The target is a C1q domain-containing protein from Pinctada.

Target sequence: MSRHSLVIGERNLGNIAFTAHVLRDRVIEKPNETIRFDEIALNNGLGYDFKTGVFTCPLSGEYFFAVSINTDKMRQIVTELVVNDHVMMRVHPASRRLKSNQCSPGIITNLQIGEQVFVRTPIDQSDVKLYGTRKSTFMGFRIK

Starting minibinder: SERKREIIERYLRRLERVYARVERMAAESPGSPALRAFLRFLEEMMDNLDEMVADNDIEVEERPDGSIAIRRLR

A model of the two together, with the target as the first chain:
């Protein structure tokens, strides 16, 4: 099996899917900071890069993405799920006590090869503080 | 509204497809903790979505390219 088959052939890649978590608590204080989900649980298709926190589409199609941001403190902050340079969804961090708010419902979007998806602190807010992010989750799945 | 319900139904059908595909992946890779965790995450999300619909605490957006985003109002 050649390496090109894994990148190019849609049927040869199997199911493109990833799940990644924030391994340890981090304090994120800057705007426009990509949240690095640095613990990979699943990375079929190798589209997710734990060093940058960015999913790069390896095969065109319709994708599902979901984000759950945990925090130890009840702070008003919005994170952004971004496709290329477009904010697709604003994600409110949830307290661990509020189980019904632990997971955002997510988005479904069409992607072309090379398009990027990531989670960041808002680009236009200067006083952004996010504490206790451990076990926050970013996941995606190519539907078709 | 009727429009809102239609968008939610399309979103749910796509989520069910994701779930079925992950189940098949898990069957093909028995013992994968990551795939089982993926399924549990989807189940929790679908339960949360059911609660949001029941509480009328849901906002939906469908973009011209067919993208769908769903979020809690509160």
């Amino acid at each position: 099996m050649s390496r090109h088959s894994l990148v190019i052939g849609e049927r040869n890649l199997g199911n493109i899917a990833f799940t990644a978590h924030v391994l340890r608590d981090r304090v994120i204080e800057k705007p426009n900071e990509t949240i690095r989900f640095d613990e990979i649980a699943l990375n079929n298709g190798l589209g997710y890069d734990f060093k940058t926190g960015v999913f790069t589409c390896p095969l065109s199609g319709e994708y599902f993405f979901a984000v759950s941001i945990n925090t130890d403190k009840m702070r008003q902050i919005v994170t952004e799920l971004v496709v290329n340079d477009h904010v697709m969804m604003r994600v409110h961090p949830a307290s661990r006590r509020l189980k019904s708010n632990q997971c955002s419902p997510g988005i479904i979007t069409n992607l072309q090869i090379g398009e990027q998806v990531f989670v960041r602190t808002p680009i236009d807010q200067s006083d952004v503080k996010l504490y206790g992010t451990r076990k926050s989750t970013f996941m995606g799945f190519r539907i078709k | 509204s009727e429009r809102k319900r239609e968008i939610i139904e399309r979103y749910l059908r796509r989520l069910e497809r994701v779930y079925a595909r992950v189940e098949r992946m898990a069957a093909e890779s028995p013992g994968s903790p990551a795939l089982r965790a993926f399924l549990r995450f989807l189940e929790e999300m679908m339960d949360n979505l059911d609660e949001m619909v029941a509480d009328n605490d849901i906002e939906v957006e469908e973009r011209p390219d067919g993208s769908i985003a769903i979020r809690r109002l509160r």

None of these binders has been made or tested, so every structure and every effect on binding is a prediction.

## Variant 1: Y11F, M25I

On the binder's first helix, Tyr11 hydrogen-bonds to the target backbone at Pro105 and Gly106, while Met25 rests against target Asn15 and Phe141. The thing to know about this pair is that it greatly weakens the predicted interaction.

Phe11 stays against target Ile107 and Ile108 without the hydrogen bonds, and Ile25 only grazes target Asn15. Branched isoleucine may lack methionine's reach, though neither mutation is tested alone.

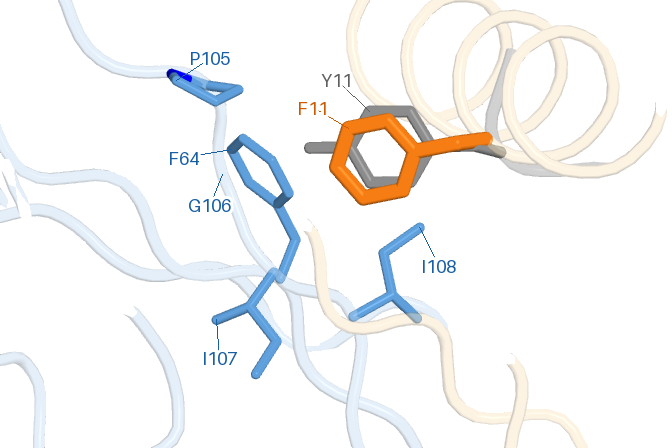
Y11F beside target Phe64 and Pro105 to Ile108, with the old side chain gray, the new one orange and the target blue. Only one of the repeated predictions is pictured each time, with dashes for its possible hydrogen bonds; some don't hold up in repeat predictions, and the text doesn't count them.

## Variant 2: L35W, I68L, I70F

Leu35, on the binder's second helix, touches target Leu42. On its second strand, Ile68 pairs backbones with target Ile108, and Ile70 meets target Pro105. The expected effect on affinity is detrimental.

Trp35 reaches more of the target, adding Ala17 and Phe141, but Leu68 loses the backbone pairing. A disturbed strand may outweigh the added contact.

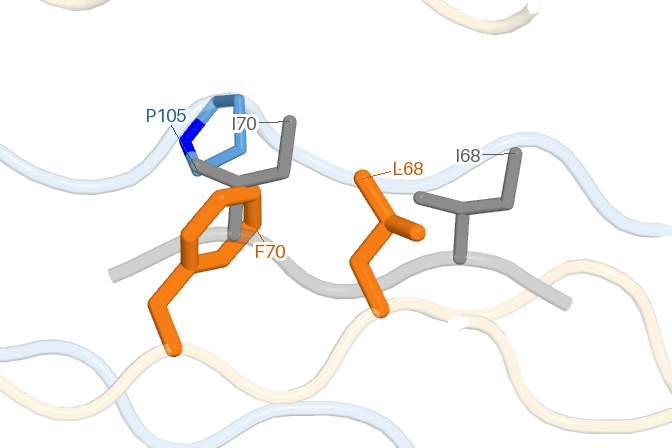
I70F and I68L near target Pro105, with the old binder superimposed on the new pose.

## Variant 3: Y11N, R21V

Binder Tyr11 lies along target Pro105 to Ile108. Arg21, on the same helix, leans on target Phe141 and hydrogen-bonds to target Asn15 and the Ile143 backbone. Modelled with the target, this variant seems a far weaker binder.

It cannot be placed reliably, so its contacts are unknown. Shrinking both side chains plausibly removes two anchors at once.

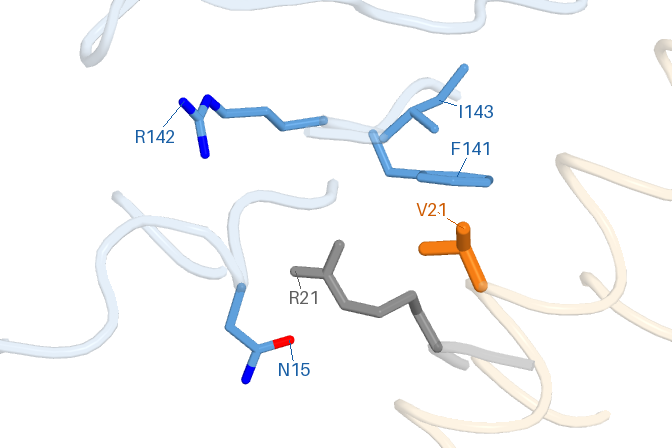
R21V with target Asn15, Phe141, Arg142 and Ile143.

## Variant 4: Y11F, R17E

Binder Tyr11 offers its hydroxyl to the target backbone, and Arg17, also on the first helix, touches target Ile143. With these mutations introduced, predicted affinity rises, and the variant becomes the current lead.

Phe11 lies against target Gly106, Ile107 and Ile108, so the hydroxyl appears dispensable, which casts suspicion on M25I in variant 1. Glu17 still touches target Ile143, and its negative charge may suit the neighbouring target Lys144, although no salt bridge appears.

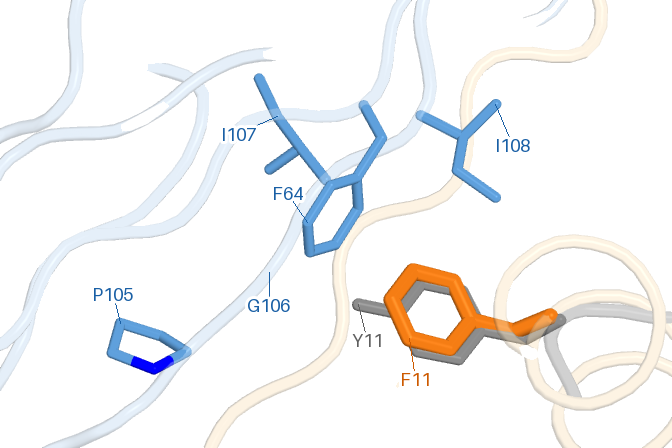
Y11F among target Phe64 and Pro105 to Ile108.

## Variant 5: R14G, M25I, I68L

Arg14, on the binder's first helix, forms a salt bridge with target Glu62 but sits near the like-charged target Lys144. Binder Met25 touches target Asn15 and Phe141, and binder Ile68 pairs with target Ile108. In this binder, the combination sharply reduces computed binding.

Gly14 makes little contact, Ile25 shifts to target Leu13, and Leu68 keeps its pairing this time. M25I and I68L both appeared in earlier setbacks, but the blame cannot be apportioned.

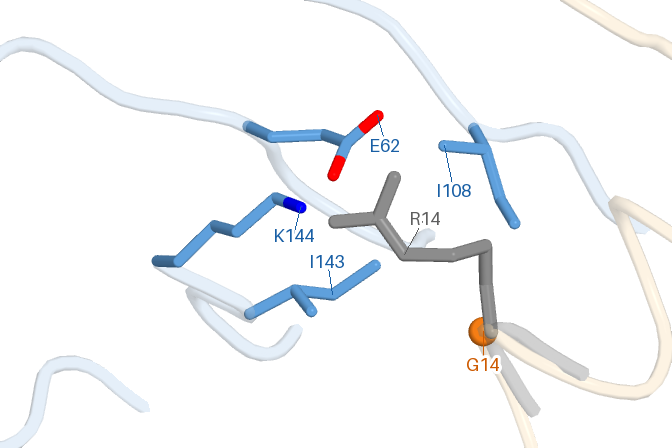
R14G with target Glu62, Ile108, Ile143 and Lys144.

## Variant 6: F11S, L35V

Binder Phe11 covers target Gly106 to Ile108, while Leu35 now just brushes target Leu42. Introducing these mutations is expected to lower binding severely.

No dependable bound arrangement emerges. As with asparagine, a small polar residue at position 11 probably cannot cover this hydrophobic patch, though Val35 may contribute.

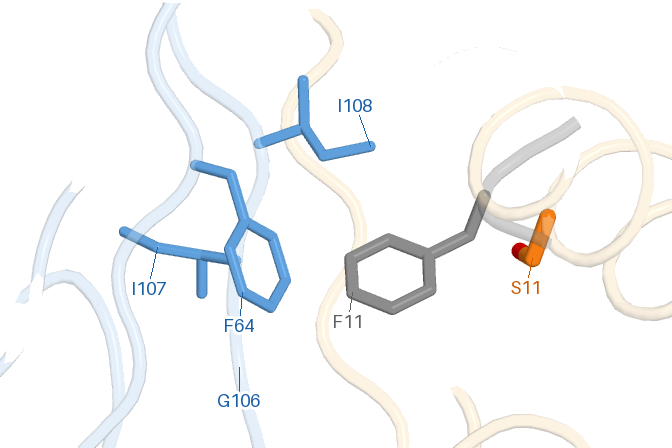
F11S facing target Phe64 and Gly106 to Ile108.

## Variant 7: L35W, M45F, S67T

On the binder's second helix, Leu35 grazes target Leu42 and Met45 contacts target Phe64 and Pro105. Ser67, on its second strand, hydrogen-bonds to target Thr109. What matters about this trio is that it strengthens the predicted interaction, and all three mutations join the current lead.

Trp35 spans target Ala17, Leu42 and Phe141, and Phe45 adds target Ala66 and Gly106. Thr67 keeps the hydrogen bond while reaching target Met88. Fuller coverage of nonpolar surface is the likely shared benefit.

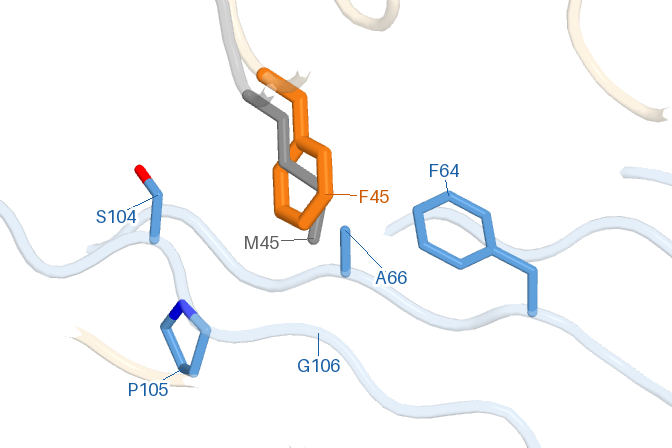
M45F with target Phe64, Ala66 and Ser104 to Gly106.

## Variant 8: T67E, I70Q

Binder Thr67 touches target Met88 and Thr109, and Ile70 now pairs backbones with target Gly106. The predicted effect on affinity is strongly detrimental.

Glu67 still hydrogen-bonds to target Thr109 but leaves Met88, while Gln70 touches target Pro105 and loses its pairing. Long polar residues probably support this strand less well than beta-branched ones.

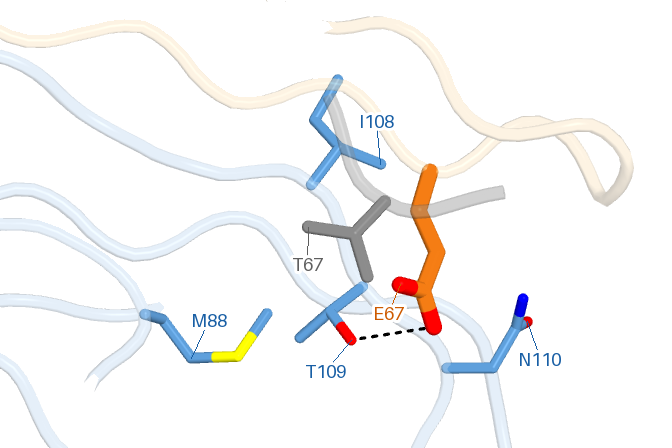
T67E beside target Met88 and Ile108 to Asn110.

## Variant 9: R24Q, T67N

Arg24, on the binder's first helix, skims target Asn12, while Thr67 engages target Met88 and Thr109. In the modelled complex, this variant appears to bind more weakly.

Gln24 has no lasting contact, and Asn67 keeps threonine's partners and hydrogen bond. The contacts do little to explain the loss, though asparagine is generally a poorer strand former.

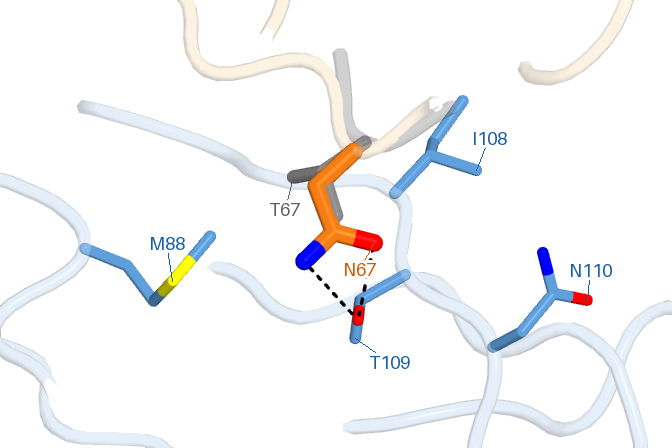
T67N near target Met88 and Thr109.

## Variant 10: F38L, I68V

Phe38, on the binder's second helix, lies across target Met139, Gly140 and Phe141, and Ile68 pairs with target Ile108. With both replaced, predicted affinity holds about steady, and the current lead stays.

Val68 preserves the pairing. Leu38 retains only target Met139, and binder Trp35 and Leu42 also shed contacts. Why this thinner packing costs so little is unclear.

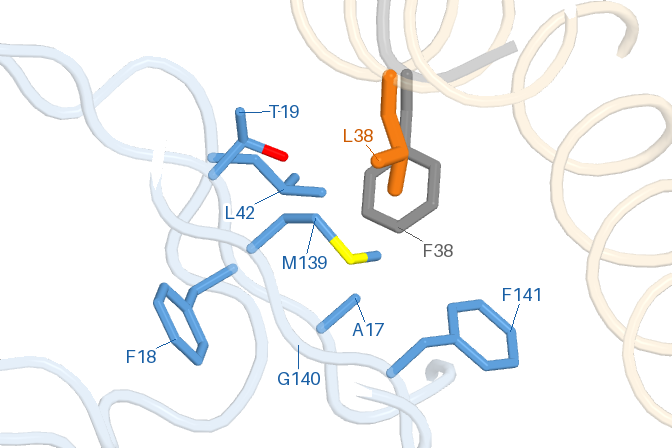
F38L with target Ala17 to Thr19, Leu42 and Met139 to Phe141.

## Variant 11: T67V, R71V

Binder Thr67 hydrogen-bonds to target Thr109, and Arg71, farther along the strand, rests on target Pro105. Here the two valines reduce predicted binding.

Val67 gains target Ile107 but has no hydroxyl for the hydrogen bond. Val71 only brushes target Met89, Arg90 and Pro105. Either the missing bond or the shorter reach could be responsible.

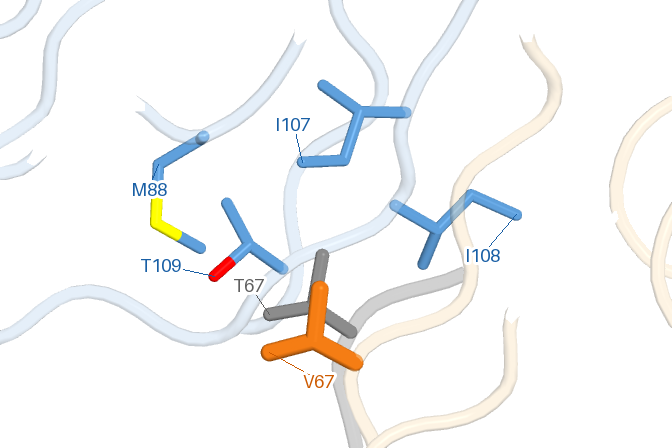
T67V against target Met88 and Ile107 to Thr109.

## Variant 12: F11L, F41Y

Binder Phe11 contacts target Phe64 and Gly106 to Ile108. Phe41, on the second helix, sits on target Ala66 and Met139. Introducing this pair is predicted to lower binding greatly.

Leu11 keeps only target Ile108, while Tyr41 leaves target Ala66 and hydrogen-bonds to target His21. The new bond apparently cannot make up for looser packing around target Phe64, which binder Leu42 also stops touching.

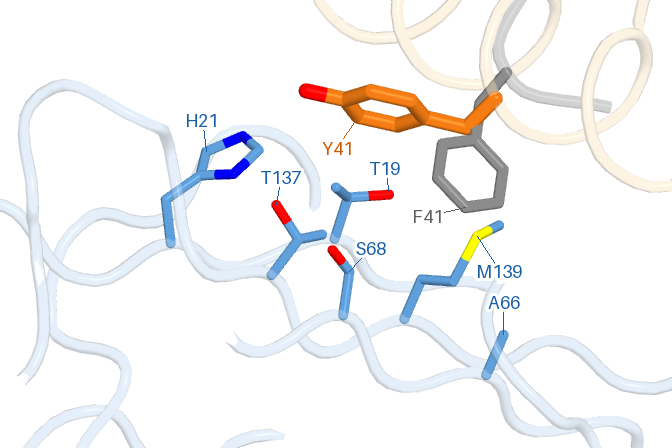
F41Y with target Thr19, His21, Ala66 and Met139.

## Variant 13: R21E, L42Y, R63M

Binder Arg21 hydrogen-bonds to target Asn15 and the backbone of target Arg142 and Ile143. The binder's own Leu42, on the second helix, touches target Phe64, and Arg63, on its first strand, meets target Met88. The point about this set is that it greatly weakens the modelled interaction.

Met63 keeps its contact, but Glu21 loses the hydrogen bonds and Tyr42 finds no stable partner. Glutamate cannot donate to backbone carbonyls, and tyrosine may fit poorly in leucine's place.

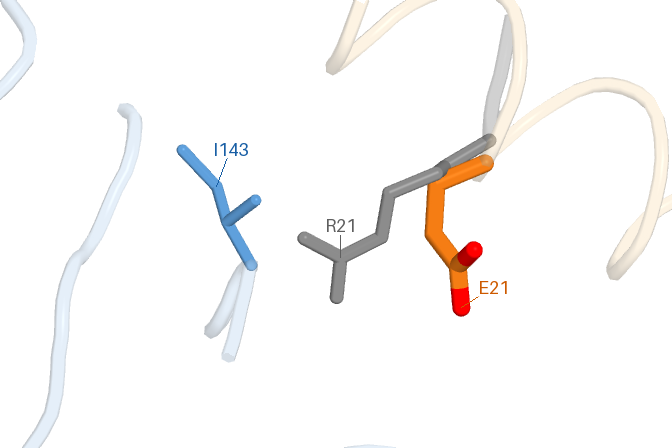
R21E near target Ile143, with the old binder superimposed on the new pose.

## Variant 14: I68N, R72V

On the binder's second strand, Ile68 pairs with target Ile108 and Arg72 touches target Leu98. The computed effect on affinity is severely detrimental.

Asn68 remains paired, Val72 meets target Cys103, and binder Arg21 loses its bond to target Asn15. These changes hardly explain so large a drop. Ile68 may help stabilize the binder's own fold.

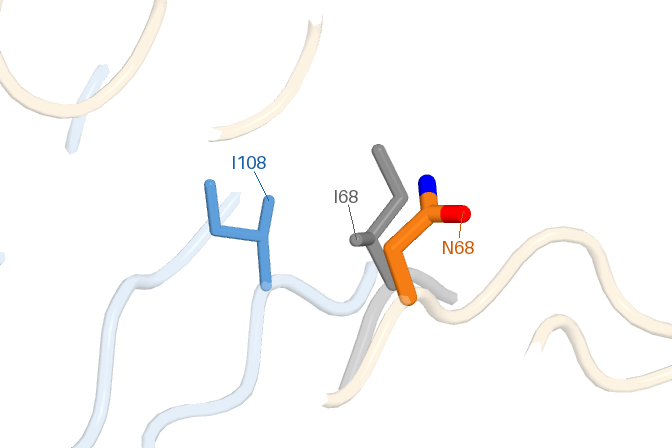
I68N opposite target Ile108.

## Variant 15: R14G, A34G

Binder Arg14 makes its salt bridge to target Glu62, close to target Lys144. Ala34, on the second helix, touches target Leu42. Modelled in complex, this variant seems a stronger binder, and it becomes the current lead.

Both glycines scarcely reach the target, but binder Glu17, Val18 and Trp35 gain contacts with target Ile143, Phe64 and Asn15, respectively. Less bulk or less charge repulsion may let the helices settle better. The salt bridge appears unnecessary, suggesting that variant 5 suffered from its other mutations.

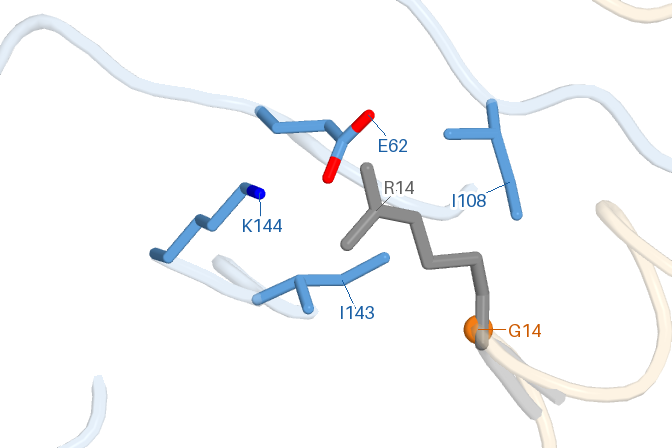
R14G beside target Glu62, Ile108, Ile143 and Lys144.

## Variant 16: F11W, R21K

Binder Phe11 occupies the patch by target Phe64 and Ile107, and Arg21 hydrogen-bonds to target Asn15, Arg142 and Ile143. With these substitutions in place, predicted affinity falls.

Trp11 loses target Ile107, and Lys21 hydrogen-bonds only to target Ile143. Tryptophan may be oversized here, and lysine probably cannot replace arginine's spread of donors.

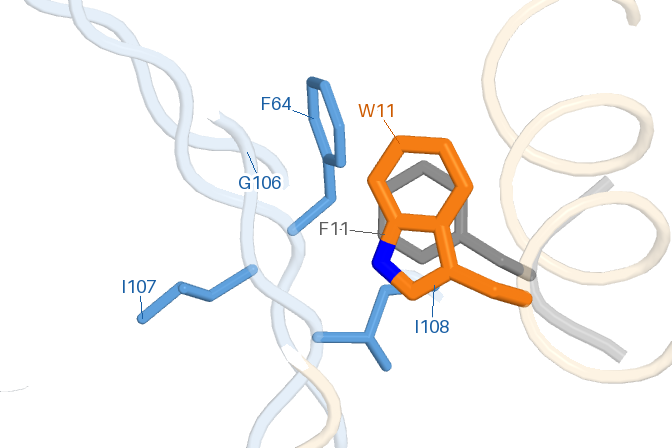
F11W with target Phe64 and Gly106 to Ile108.

## Variant 17: M25S, G34F

Binder Met25 rests on target Asn15, while Gly34 lightly contacts target Thr19, Ala41 and Leu42. In this binder, the pair reduces expected binding, so the current lead stands.

Ser25 hardly reaches target Asn15. Phe34 meets target Ala41, but binder Phe38 loses target Phe18, Thr19 and Gly140. The new ring may prop the helix away, though shortening Met25 could also matter.

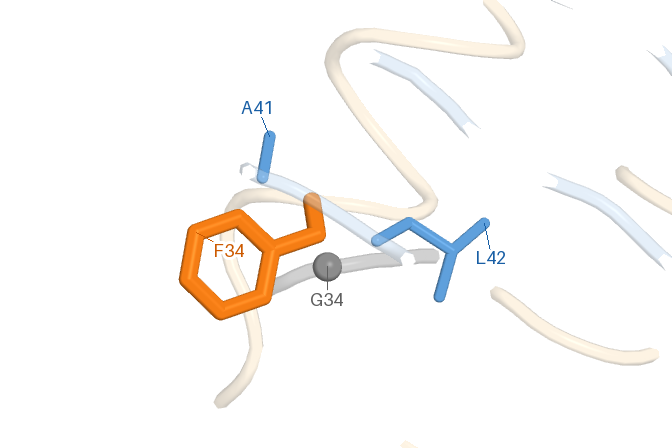
G34F next to target Ala41 and Leu42.

## What the predictions favor

The best design is variant 15, which carries Y11F, R14G, R17E, A34G, L35W, M45F and S67T and is predicted to bind far better than the start.

Final sequence: SERKREIIERFLRGLEEVYARVERMAAESPGSPGWRAFLRFLEEFMDNLDEMVADNDIEVEERPDGTIAIRRLR

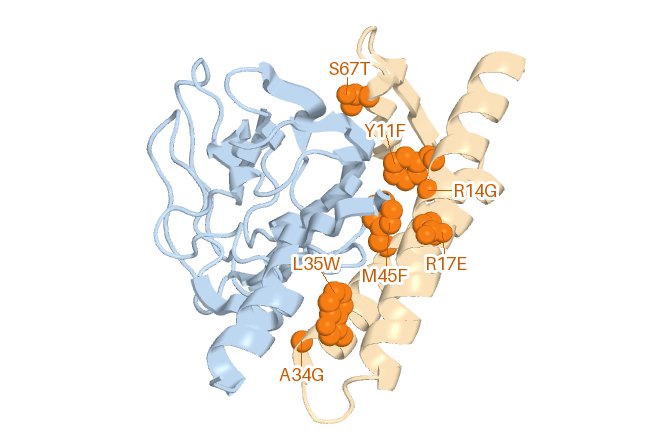
The final complex, with the target pale blue, the binder pale orange and side chains that differ from the start as orange spheres.

The predictions favor broad hydrophobic coverage of the target's strands around Phe64, Ile108, Met139 and Phe141. Binder Phe11, Trp35, Phe38, Phe41 and Phe45 provide it, supported by Leu15, Val18, Val22 and Leu42. Phenylalanine looks best suited to position 11, where variants carrying polar residues, leucine or tryptophan all fare worse. Position 38 tolerates leucine.

Polar anchors flank this core. The models prefer arginine at binder position 21, bonding to target Asn15 and the Arg142 and Ile143 backbone, and threonine at 67, bonding to target Thr109. Beta-branched hydrophobic residues suit binder positions 68 and 70, which pair with target Ile108 and Gly106.

The predictions also favor keeping binder Met25 and a small residue at 34, and they accommodate the loss of arginine at 14 and 17. They argue against glutamate at 21, tyrosine at 41 or 42, and polar side chains at 68 or 70. Because every variant combines mutations, each of these preferences remains an inference.